Researcher: A histidine from the HEXXH motif, the usual metal-binding signature of such enzymes, sits in the site on our target, an ImmA/IrrE family metallo-endopeptidase from Microbacteriaceae. The binder is a nanobody, and both chains are numbered sequentially, without an antibody scheme.

Target: MSIHGSRLDDDLLGMFSPTESRIYFDLRLTPIERRSVIAHELGHAYYGHECDNRANERQANIYAARLLIEPEAYARAEVLSSNAHDIADELGVLEILVSTYREHCLHRVGDTTYTDSRMGAGQWLHRFETAPAHA

Starting nanobody: QVQLVESGGGLVQAGGSLRLSCAASGSTSSIARSGWYRQAPGKQRELVATITSGGSTNYADSVKGRFTISRDNAKNTVYLQMNSLKPEDTAVYYCRHWIIVNWRRETYWGQGTQVTVSS

Modeller: Every structure and outcome we discuss is computed, and none rests on a binding measurement. The starting nanobody is our incumbent, and it has no reliably modelled position on the target.

Researcher: What does S29K do in the nanobody's CDR1?

Modeller: Predicted affinity is essentially unchanged, so the incumbent stays. A small hydroxyl side chain becomes long and positive, but neither design docks convincingly.

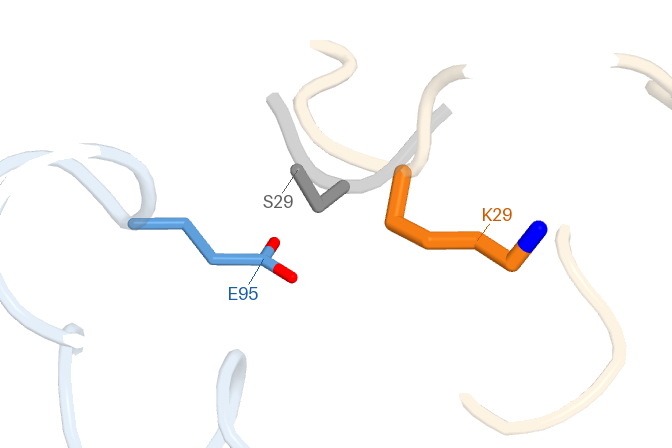
S29K near target E95, with the old side chain gray, the new one orange and target residues blue. In every panel, a dashed line is a polar contact in that particular model; some don't hold up in repeat predictions, and the text doesn't count them.

Researcher: And W103S+R104P, in CDR3?

Modeller: The pair is predicted to weaken binding. It removes a large aromatic ring and a positive charge, and proline restricts the backbone. Placement remains uncertain, and this variant cannot separate the two mutations.

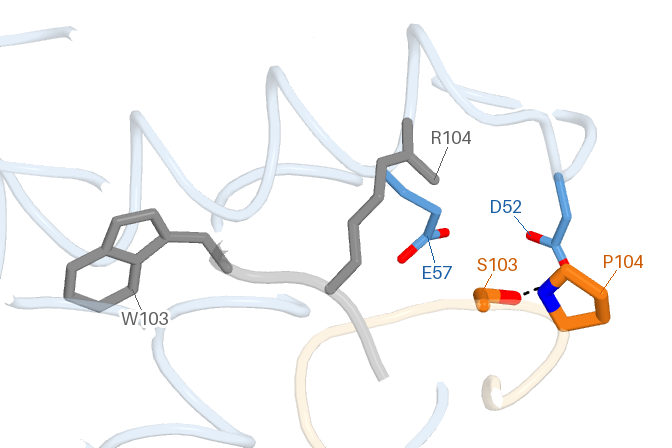
W103S+R104P with target D52 and E57, the old binder laid onto the new pose.

Researcher: What about W103Y, which keeps an aromatic ring?

Modeller: Predicted affinity is lower. Tyrosine is smaller than tryptophan and puts its hydrogen-bonding group elsewhere, though without a dependable pose I cannot say which matters.

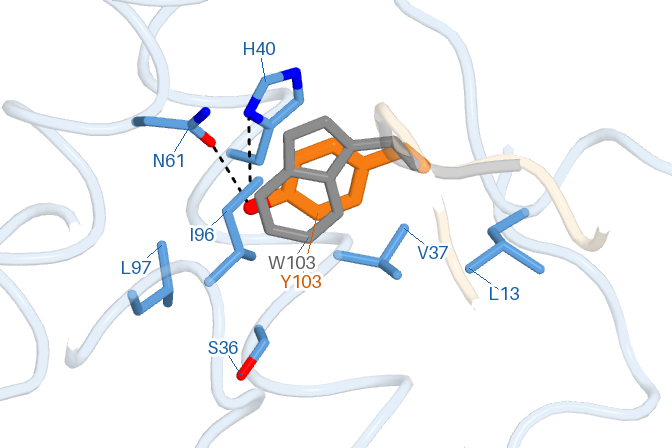
W103Y among target residues including S36, V37, H40 and N61.

Researcher: And W103F?

Modeller: It too is expected to reduce affinity. Phenylalanine is hydrophobic but has no side-chain hydrogen-bond donor. The docking is still unresolved, but aromatic character alone seems insufficient here.

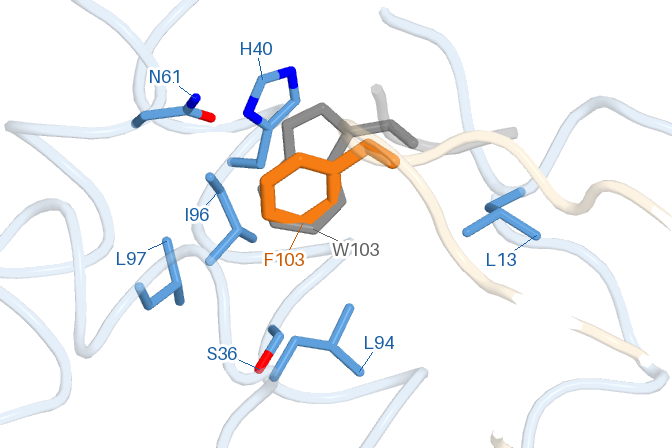
W103F among target residues including H40, L94, I96 and L97.

Researcher: How does W103Q+R105Y fare?

Modeller: This variant is predicted to weaken binding. CDR3 loses a ring at one position and gains one in place of a charge at another. There are no trustworthy contacts to explain the result, and I cannot apportion it from this variant.

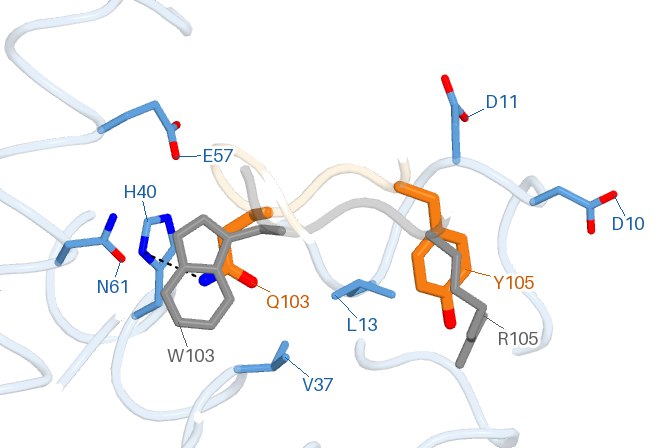
W103Q+R105Y with target residues including D11, L13, H40 and N61.

Researcher: What does R104P do by itself?

Modeller: Predicted affinity is lower, again without a settled pose. Proline removes both the charge and the backbone NH, and either loss, or its rigidity, could be costly.

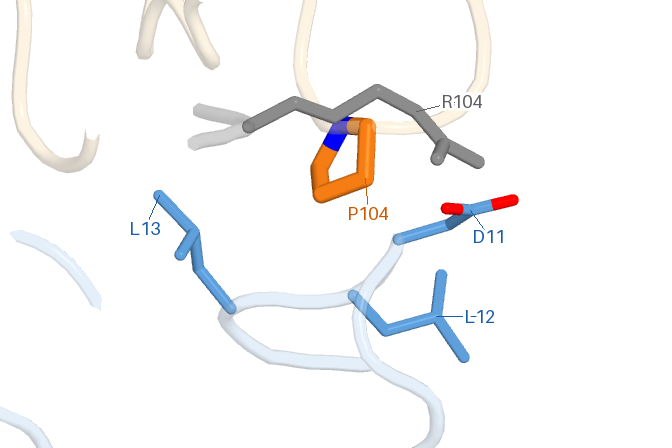
R104P beside target D11, L12 and L13.

Researcher: And I31R+W103G, across CDR1 and CDR3?

Modeller: Together they are expected to reduce affinity, and the starting design remains the incumbent. A hydrophobic CDR1 residue becomes charged while the tryptophan side chain disappears. The placement is too doubtful to explain the drop, though every variant lacking W103 has so far fallen behind.

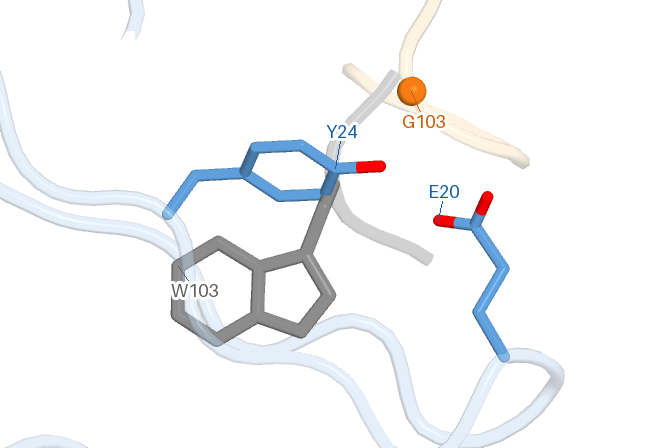
W103G with target E20 and Y24, the old binder laid onto the new pose.

Researcher: What about R104K?

Modeller: Predicted affinity is about the same, so it is not adopted. Lysine keeps the charge and ordinary backbone that proline removed, which may explain why it is tolerated. The pose is still uncertain.

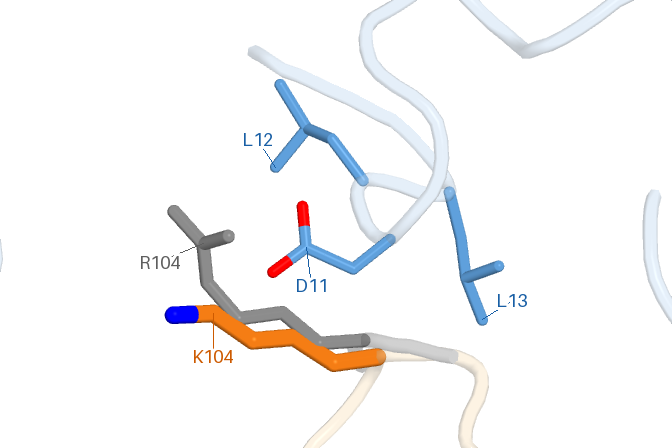
R104K beside target D11, L12 and L13.

Researcher: And R105Y alone?

Modeller: It is predicted to strengthen binding greatly, and becomes the incumbent. With arginine there was no credible pose, and now there is one. The nanobody's Y105 lies against the target's D11, L12 and L13, forms a backbone-to-backbone hydrogen bond with D11, and makes another hydrogen bond to D26 on a target strand. Tyrosine plausibly suits this spot because its ring can cover a leucine-bearing loop while its hydroxyl reaches an acid.

The same mutation fell behind when paired with W103Q, so its benefit appears to depend on what occupies position 103.

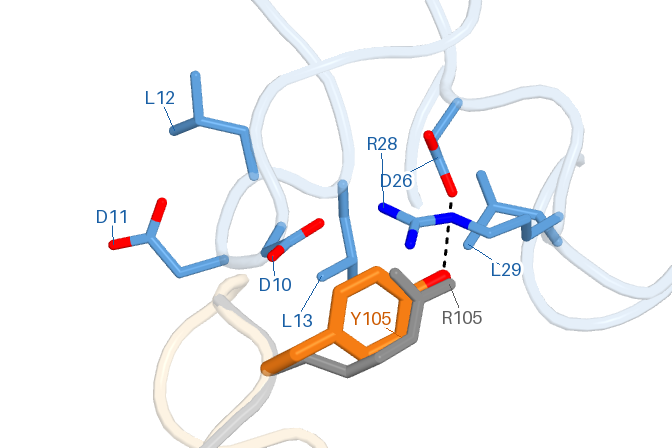
R105Y with target residues including D11, L12, L13 and D26.

Researcher: From that incumbent, what does Y105H do?

Modeller: Predicted affinity is far lower, so tyrosine stays. The model no longer places the nanobody with confidence, leaving no support for the contacts with target D11, L12, L13 and D26. Histidine is shorter and more polar, and probably cannot both cover the leucines and reach the acid.

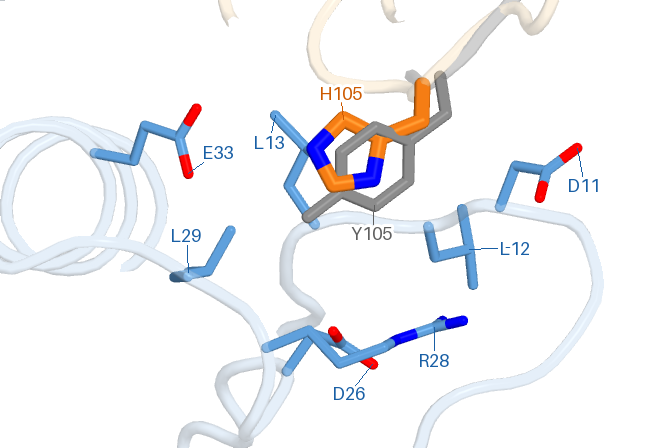
Y105H with target residues including D11, L12, L13 and D26.

Researcher: What about S30N+G54D, in CDR1 and CDR2?

Modeller: The pair is expected to enhance affinity, and both mutations enter the incumbent. Neither old residue touched the target consistently. Now the nanobody's N30 rests on target L94 and hydrogen-bonds to the backbone of E95, while its D54 sits against target T30. Longer polar side chains seem to extend the interface, but neither was tested alone, so the credit is shared.

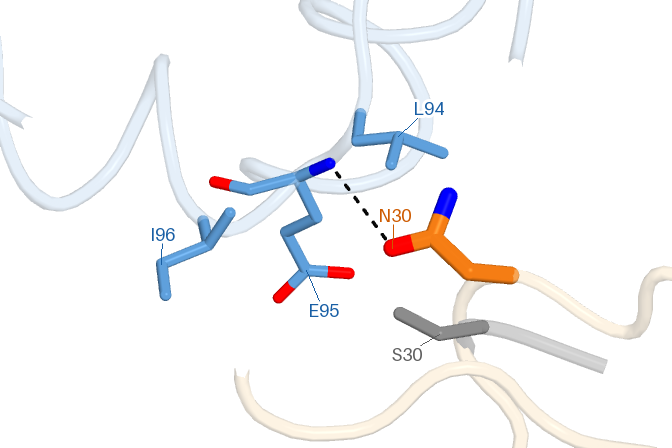
S30N beside target L94, E95 and I96.

Researcher: And S29R, in CDR1?

Modeller: Predicted affinity barely moves, and serine is kept. The nanobody's S29 hydrogen-bonds to target E95, whereas arginine only leans against it, and the neighbouring N30 loses its contact with target L94. Opposite charges do not guarantee a salt bridge, and lysine here brought no predicted gain earlier either.

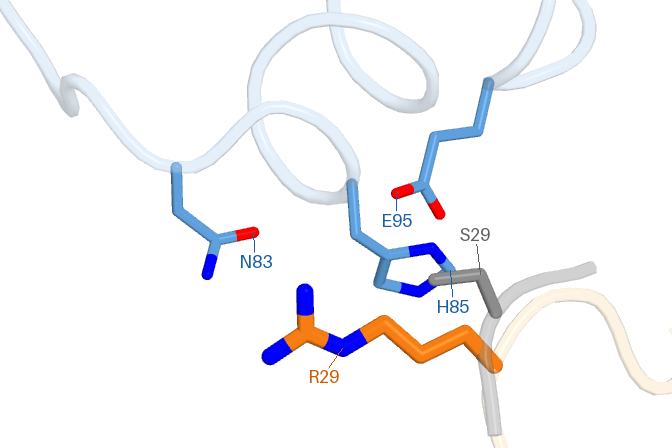
S29R with target N83, H85 and E95.

Researcher: What does R104K do in this background?

Modeller: It is predicted to leave binding about level, so the incumbent stands. The nanobody's R104 packs against target D11 and forms a salt bridge with it. Lysine keeps the packing without the bridge, while W103 gains packing against target N61. Either these changes offset each other or the bridge contributes little.

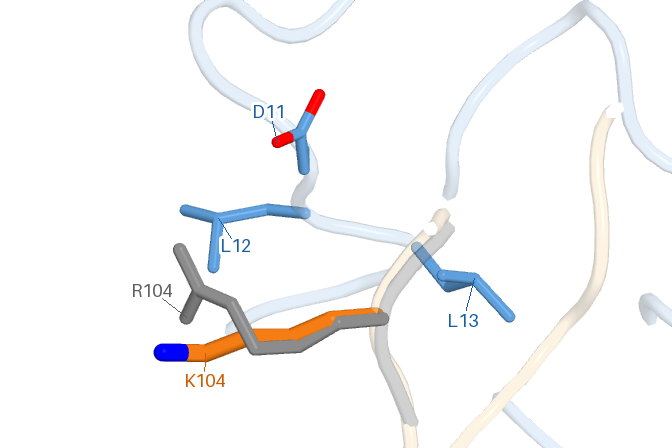
R104K next to target D11, L12 and L13.

Researcher: How about I31K, in CDR1?

Modeller: It is predicted to weaken binding and is dropped. Both isoleucine and lysine merely graze target E33, and W103 again gains packing against target N61, so the contacts do not explain the loss. Perhaps a hydrophobic residue here supports the loop's shape.

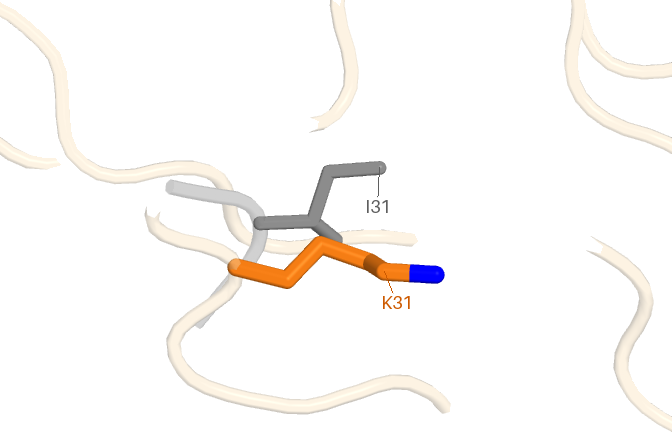
I31K, with no target residue close enough to be drawn.

Researcher: And I31L?

Modeller: Predicted affinity is higher, making this the incumbent. Leucine, like isoleucine, only brushes target E33, and N30 loses its packing on target L94, so contacts do not account for this gain either. Leucine stays hydrophobic but branches farther from the backbone, which might let CDR1 settle more comfortably.

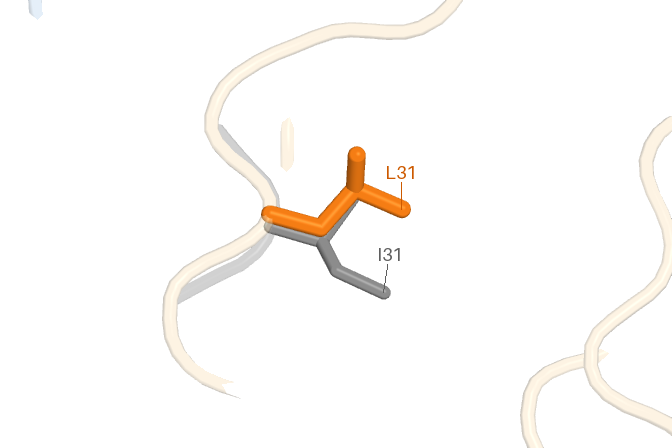
I31L, with no target residue near enough to be shown.

Researcher: Which design comes out best overall?

Modeller: The one carrying S30N+I31L+G54D+R105Y. Its predicted affinity is far higher than the starting design's, and its interface is modelled with confidence.

Final nanobody: QVQLVESGGGLVQAGGSLRLSCAASGSTSNLARSGWYRQAPGKQRELVATITSDGSTNYADSVKGRFTISRDNAKNTVYLQMNSLKPEDTAVYYCRHWIIVNWRYETYWGQGTQVTVSS

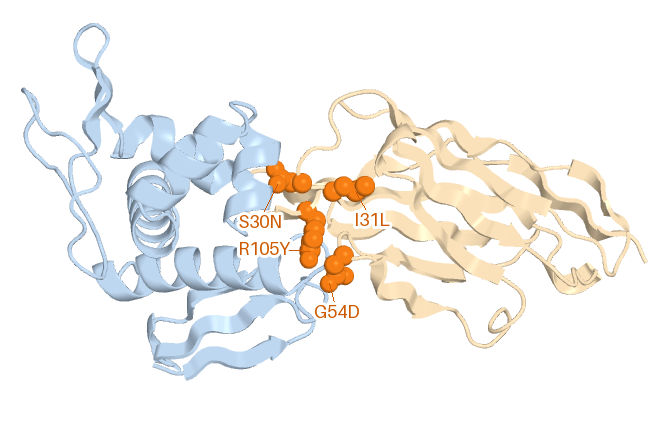
The whole final complex, with the target pale blue, the binder pale orange and side chains that differ from the start as orange spheres.

Researcher: So what does this target want from a binder?

Modeller: The predictions favor an interface built on CDR3, with tryptophan at 103 and tyrosine at 105. W103 nestles among the target's S36, V37, L94, I96, L97 and the motif histidine H40, and hydrogen-bonds to H40 and N61. That mix of hydrophobic and polar partners may explain why its replacements fared poorly, although all were tried in designs with uncertain poses. Y105 covers the target loop from D11 to L13 and reaches D26. Between them, arginine or lysine at 104 suits target D11. The nanobody's I100, never varied, adds hydrophobic packing against target L13, E33 and L94.

Around that core, the models favor compact polar residues. The nanobody's S29 and S53 hydrogen-bond to target E95 and E33 respectively, and D54, adopted together with N30, meets target T30. Leucine is preferred at 31, for reasons the contacts leave open. The nanobody's R33 packs against the like-charged target R28, a possible liability that remains untested.

The predictions argue against replacing W103, against proline at 104, and against histidine or arginine at 105. Adding positive charge to CDR1 just because target acids lie nearby is not favored either: it brings no predicted gain at 29, and lysine at 31 is expected to reduce affinity.